The surface this binder covered was a mostly greasy patch on a putative sterol carrier protein from Flammeovirgaceae, formed by two short helical stretches and the loop between them. The binder was a helical miniprotein of 92 residues.

The target sequence: MENVTVEEIMKSYQVRFLKDKAEGKTLCIQFDISGEGGKAFTLQIQNGTLETIEGLEGNADCVMSATAENYIQLETGVLNPVTAMFTGKVKASNMLKVTEFTSLFRGFVSVKNEGLI

The starting binder: MTFFKALDDLLKENGVSKDELIKIFKEVKEEYEDYSLIVLNFIDEVFDRTNLPKSNESFKILFVFGMYLADGGKDTDEESSKKFEKFKKAMQ

In the starting model, the binder's third helix lay against target Asn80, Val82 and Leu96, while its fourth and fifth helices gathered around target Met85, Phe86 and Met95. Each mutant was built on the best design so far, called the template, and compared with it. All structures and effects described here came from computation, with nothing measured at the bench.

The first mutant had aspartate in place of the binder's Ala90, and the result was a large predicted loss. The alanine, on the fifth helix, had only grazed the target from Met85 through Gly88 and at Lys91. With aspartate, the complex could not be modelled reliably. A charged group may have been hard to accommodate so near hydrophobic side chains and backbone carbonyls.

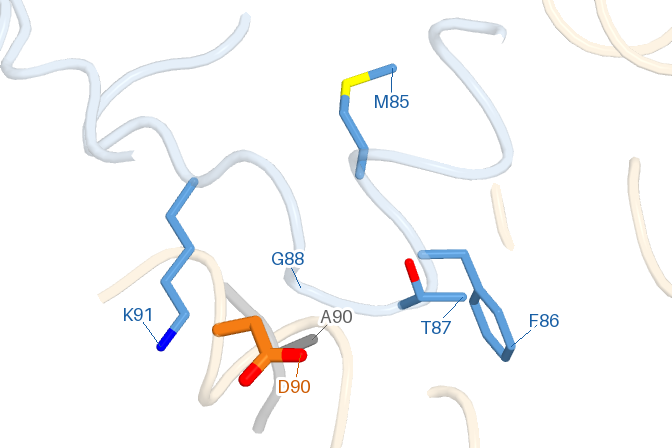
Aspartate (orange) in place of Ala90 (gray), with target Met85, Phe86, Thr87, Gly88 and Lys91 in blue. Dashes in these pictures mark polar contacts in a single prediction; the text goes by what most predictions agree on, which may be fewer bonds.

With leucine in place of Phe47 and isoleucine in place of Phe63, computed binding fell steeply. Binder Phe47 had rested on target Leu96, and Phe63, on the fourth helix, on target Val82, Met85 and Phe86. Both replacements were hydrophobic, yet no dependable arrangement emerged, and the pairing left the responsible substitution unidentified.

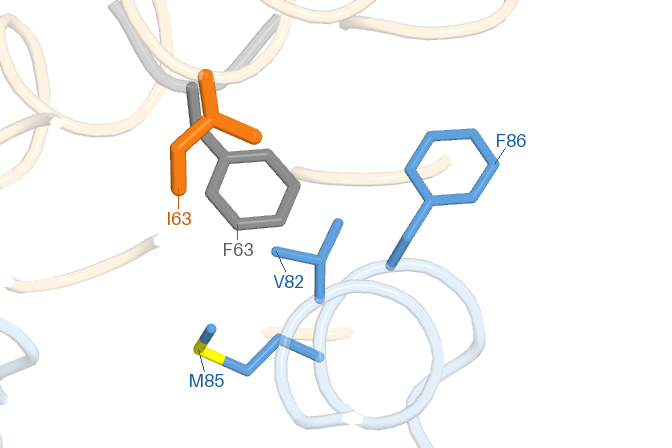
Isoleucine in place of Phe63, overlaid on the template's pose beside target Val82, Met85 and Phe86.

Alanine in place of Phe63, together with phenylalanine in place of Met91, also brought a large predicted loss. The binder's flexible Met91 had lain against target Met85, Lys91 and Met95. The mutant's position on the target was uncertain, perhaps because alanine left a hollow that a new ring elsewhere could not make up for.

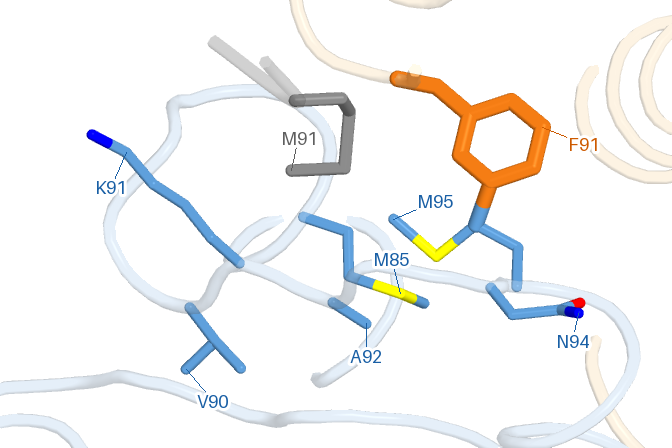
Phenylalanine in place of Met91, near target Met85, Lys91 and Met95.

Next came isoleucine in place of Ser36 and valine in place of Met67, and computed binding dropped sharply. Binder Ser36 had hydrogen-bonded to target Asn80 and the backbone of Val82, while Met67 had reached target Val82 and Phe86. No convincing complex was found. Isoleucine has no hydroxyl and valine lacks methionine's reach, so either could have mattered.

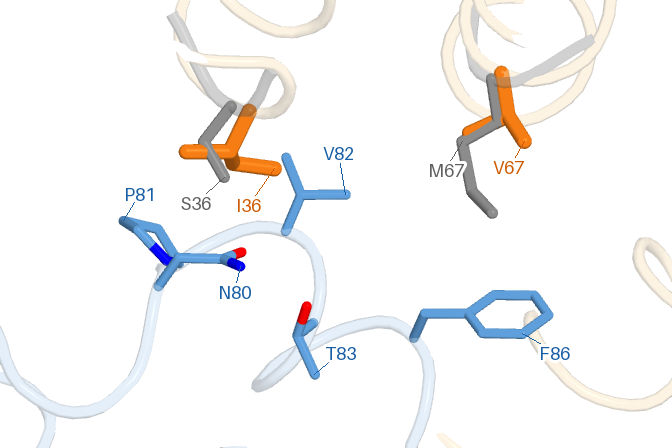
Isoleucine in place of Ser36 and valine in place of Met67, overlaid on the template's pose near target Asn80, Val82 and Phe86.

Tryptophan in place of Phe63 and glutamate in place of Ala90 gave a large predicted loss. The model no longer placed the binder with any certainty. The bigger ring may have crowded target Val82, Met85 and Phe86, but the glutamate also put an acid where aspartate alone had been costly.

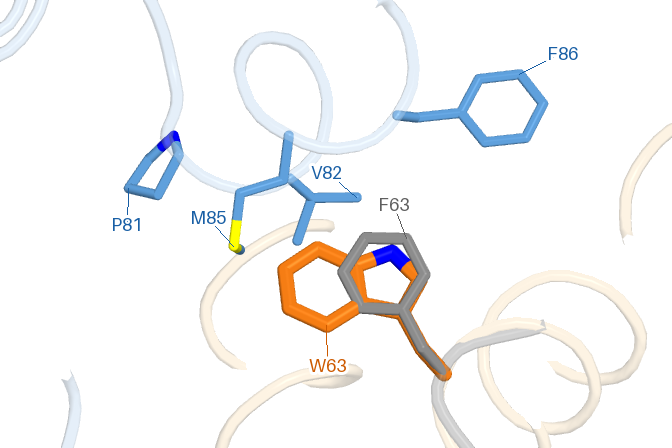
Tryptophan in place of Phe63, overlaid on the template's pose with target Pro81, Val82, Met85 and Phe86.

Methionine in place of Phe63, with nothing else changed, sent computed binding far down. The methionine kept target Val82 but lost Met85 and Phe86, and binder Met91 slipped off target Lys91. This isolated the position and suggested that greasiness was insufficient there: a broad, flat ring seemed necessary to span the target's side chains.

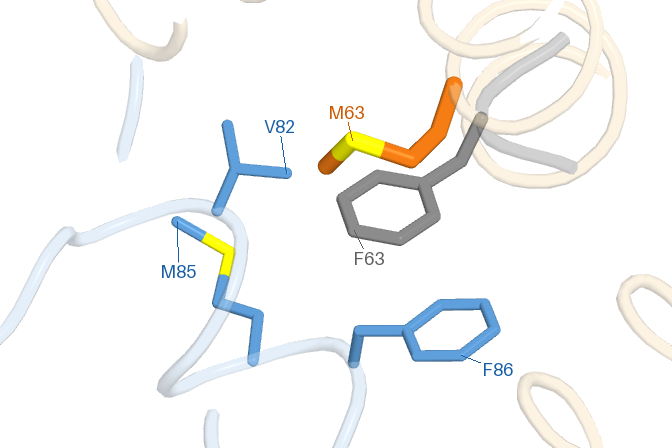
Methionine in place of Phe63, facing target Val82, Met85 and Phe86.

A mutant with tryptophan in place of Met67 and asparagine in place of Ala90 suffered a large predicted loss. It set a bulky ring where methionine had met target Val82 and Phe86, and it yielded no trustworthy pose. Asparagine is uncharged, so if position 90 contributed, size or polarity could have been the trouble.

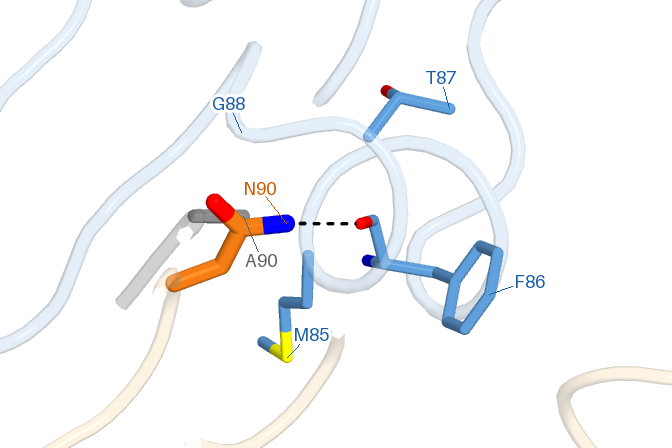
Asparagine in place of Ala90, beside target Met85, Phe86, Thr87 and Gly88.

Tyrosine in place of the binder's Phe87 lowered computed binding drastically. The original ring, on the fifth helix, had pressed against target Met85 and Phe86. One added hydroxyl left the docking unresolved, possibly because it had neither room nor a hydrogen-bonding partner.

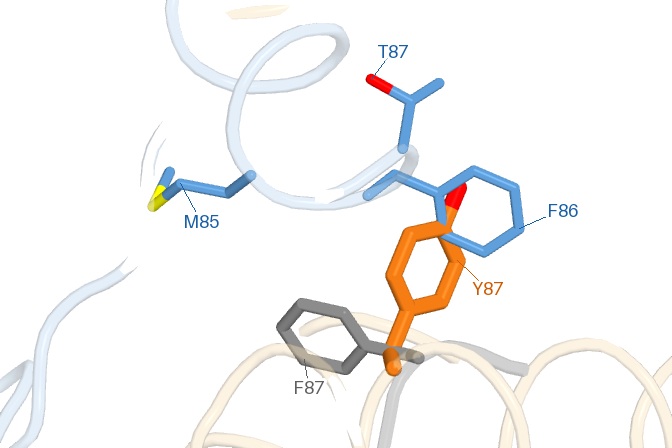
Tyrosine in place of Phe87, overlaid on the template's pose near target Met85, Phe86 and Thr87.

Tryptophan in place of Phe59, paired with arginine in place of Met67, produced a predicted loss. The tryptophan kept target Met95 and added Leu96, and the arginine lay along target Val82 and Phe86 as methionine had. The contacts alone did not explain the decline, though a charge beside those hydrophobic residues may have carried a cost.

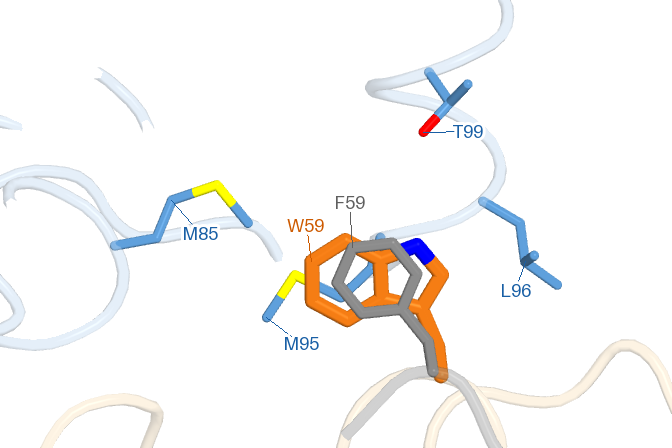
Tryptophan in place of Phe59, among target Met85, Met95, Leu96 and Thr99.

With phenylalanine in place of Leu40 and isoleucine in place of Val64, computed binding went up. On the binder's third helix, leucine had reached only target Val82, whereas the ring also covered Pro81 and Met85. On the fourth, isoleucine met target Phe86, with which valine had made no lasting contact. Binder Ser36 stopped nestling against target Val82 but kept its hydrogen bonds. Either enlargement, or both, could have helped by burying more hydrophobic surface, and this mutant became the template.

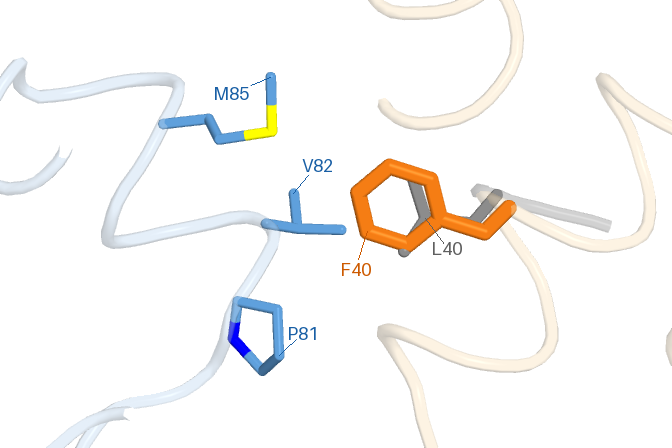
Phenylalanine in place of Leu40, next to target Pro81, Val82 and Met85.

Glycine in place of Ser36 and aspartate in place of the new Ile64 caused a large predicted loss. The complex could not be placed reliably. Glycine removed the side chain serving target Asn80, Pro81 and Val82, while aspartate offered a charge to target Phe86. Both residues also tend to weaken helices.

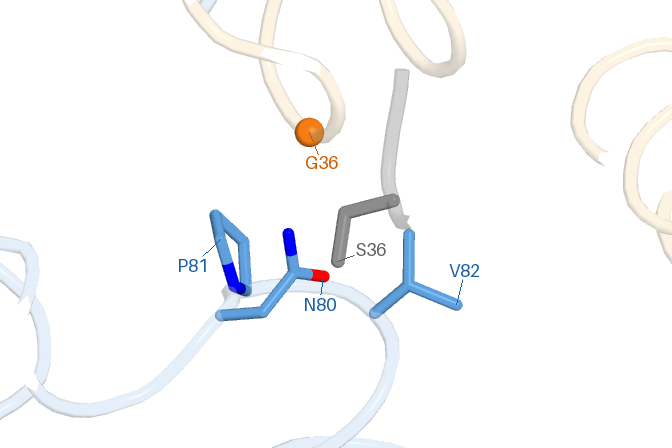
Glycine in place of Ser36, near target Asn80, Pro81 and Val82.

Computed binding plunged with proline in place of Ile64 and arginine in place of Gln92. Position 64 lost target Phe86, and the binder's terminal residue lost its faint touch on target Lys91. Binder Lys54 gained target Leu96, but Lys60, Phe87 and Met91 came away from target Met95, Met85 and Lys91, respectively. Such scattered changes would fit a proline distorting the fourth helix, although the arginine could not be cleared.

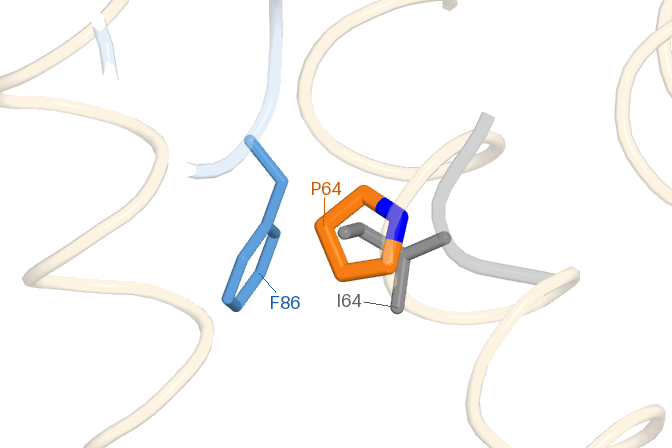
Proline in place of Ile64, opposite target Phe86.

Tryptophan in place of Met91 left computed binding about level. It kept methionine's partners, added target Ala92 and hydrogen-bonded to the backbone of target Met85. Binder Lys54, Asn56 and Ala90 gained contacts too, while Ser36 lost its bond to the target's Val82 backbone. The position evidently had room for a large ring, but the extra contacts brought no net advantage, and the template kept methionine.

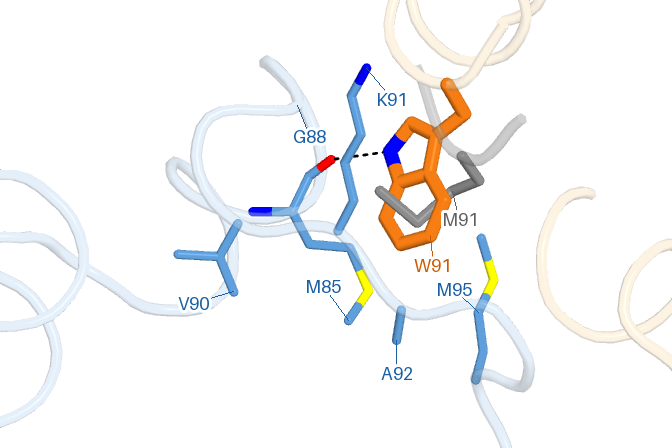
Tryptophan in place of Met91, with target Met85, Lys91, Ala92 and Met95.

Glutamate in place of the binder's Lys86 made no appreciable difference to predicted binding. The lysine had leaned on target Phe86, which the glutamate merely brushed. Tolerance of a charge reversal suggested that this contact was peripheral. The substitution was not kept.

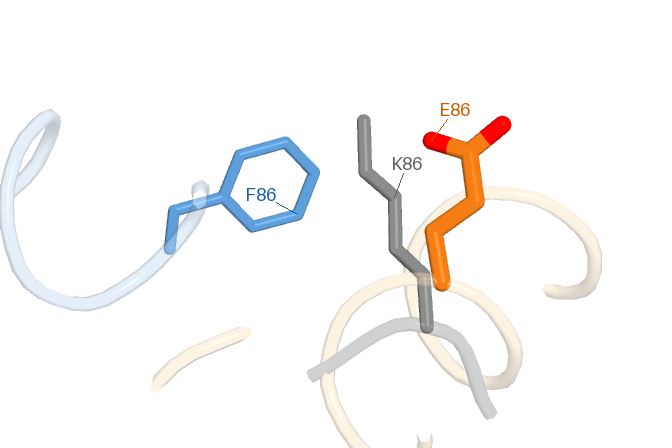
Glutamate in place of binder Lys86, beside target Phe86.

Methionine in place of Phe87 led to a large predicted loss. It held on to target Phe86 but let go of Met85. Binder Phe40 also lost target Met85, and Asn56 and Lys60 lost their contacts with target Met95. Taken with the tyrosine result, this suggested that a rigid, wholly nonpolar ring here helped seat the surrounding interface.

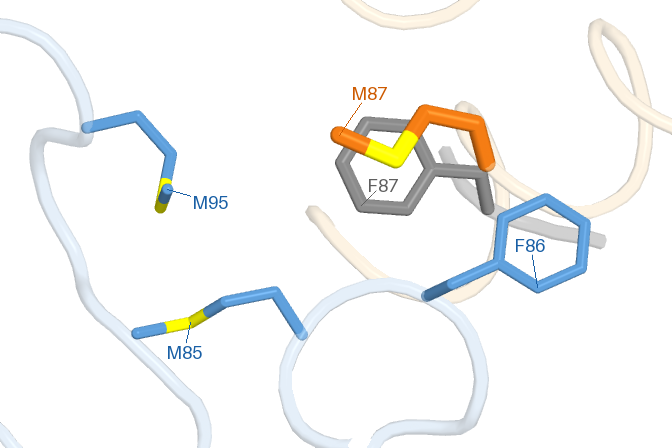
Methionine in place of Phe87, near target Met85, Phe86 and Met95.

When alanine stood in place of both Phe40 and Lys54, computed binding went down heavily. Position 40 gave up target Pro81, Val82 and Met85, and binder Ser36 lost Pro81 and its bond to the Val82 backbone. Ala54, in a binder loop, sat against target Leu96 more closely than lysine had. The missing ring therefore seemed the likelier cause.

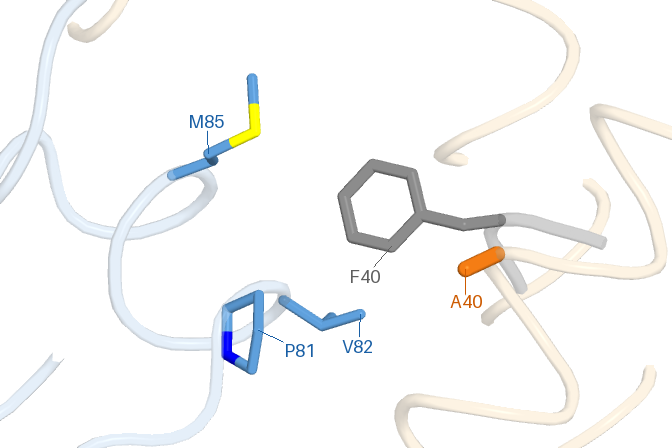
Alanine in place of Phe40, facing target Pro81, Val82 and Met85.

Valine in place of Phe63 and serine in place of Lys83 resulted in a large predicted loss. Both original binder residues had touched target Phe86, and without them no credible pose was obtained. The serine's share was unknown, but the outcome matched every other replacement of Phe63.

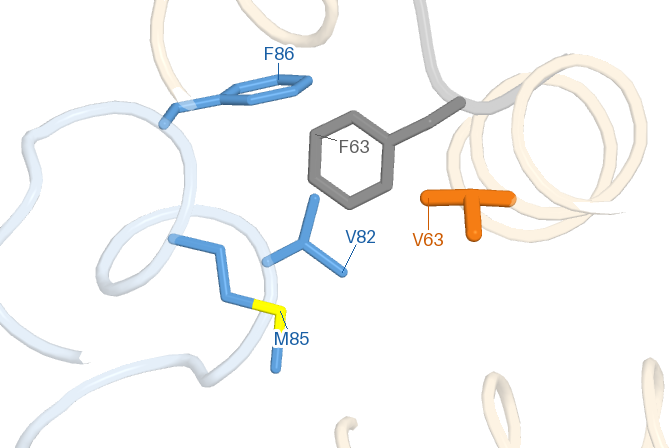
Valine in place of Phe63, with target Val82, Met85 and Phe86.

Serine in place of Phe47 delivered a predicted gain. The serine only skimmed target Leu96, where the ring had packed. However, binder Lys54 now met Leu96, Asn56 bonded to the backbone of target Ser93, and Ala90 settled against target Thr87. Removing bulk may have let the binder sit better, though the same contacts had appeared with Trp91 without benefit, so they were not a full explanation. The result also pointed to Ile63 as the likelier problem in the earlier Leu47 mutant. Ser47 joined the template.

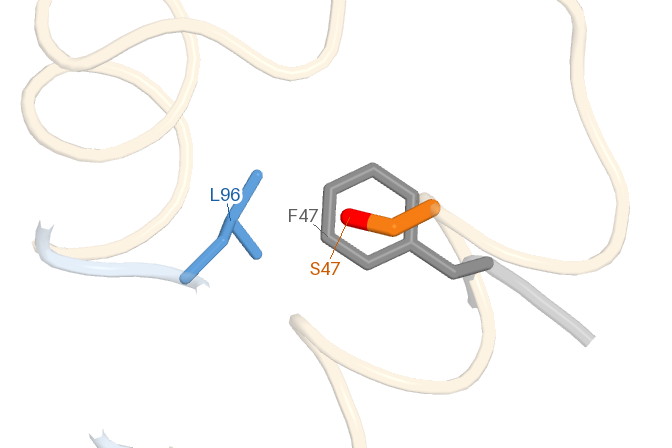
Serine in place of Phe47, beside target Leu96.

Arginine in place of Lys18 and methionine in place of Lys60 raised computed binding. Position 18, on the binder's second helix, had no persistent target contact before or after. Met60 lay against target Met95 as lysine had, but without a charge, which plausibly suited that nonpolar neighbor. Binder Phe40 and Phe59 also reached target Thr99, and Ser47 closed on Leu96. The two substitutions were not tested separately, and both were kept.

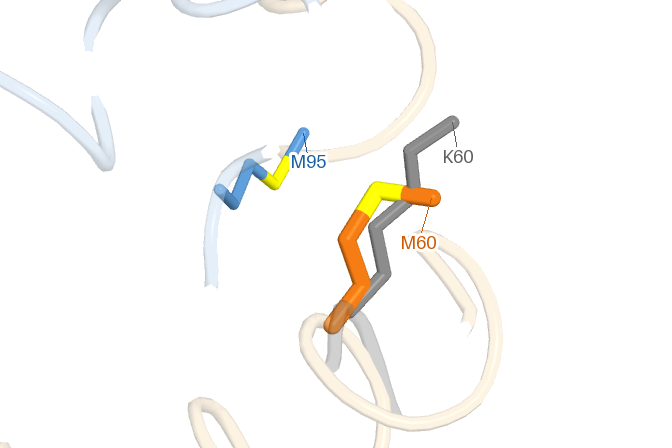
Methionine in place of Lys60, next to target Met95.

That mutant was the best design overall, with a confidently modelled interface and a large predicted gain over the start. It carried Arg18, Phe40, Ser47, Met60 and Ile64.

Its sequence: MTFFKALDDLLKENGVSRDELIKIFKEVKEEYEDYSLIVFNFIDEVSDRTNLPKSNESFMILFIFGMYLADGGKDTDEESSKKFEKFKKAMQ

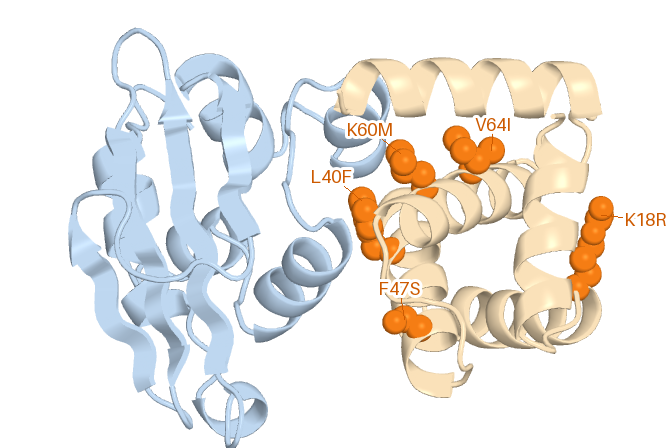
The final complex, with the target in pale blue, the binder in pale orange and the side chains that differ from the start as orange spheres.

Against this target, the predictions favored close hydrophobic cover of Pro81, Val82, Met85, Phe86 and Met95. The clearest requirements were phenylalanines at binder positions 63 and 87, where methionine fell short in both cases and tyrosine did so at 87. Phenylalanine at 40 with isoleucine at 64 extended that cover, and methionine at 60 accompanied a further predicted gain. Around this core, the best model used binder Ser36 to hydrogen-bond with target Asn80 and the Val82 backbone, Asp44 with target Thr99, and Asn56 with the backbone of target Ser93 and Met95.

The predictions also favored small residues at two binder sites: serine over phenylalanine at 47, opposite target Leu96, and alanine at 90, beside target Thr87. Position 91 accepted methionine or tryptophan, and position 86 either charge. The things to avoid were an acid at 90, any replacement of the rings at 63 and 87 and, on the less certain evidence of paired substitutions, alanine at 40, loss of the hydroxyl at 36, proline at 64, and charges at 64 or 67 facing the target's Phe86.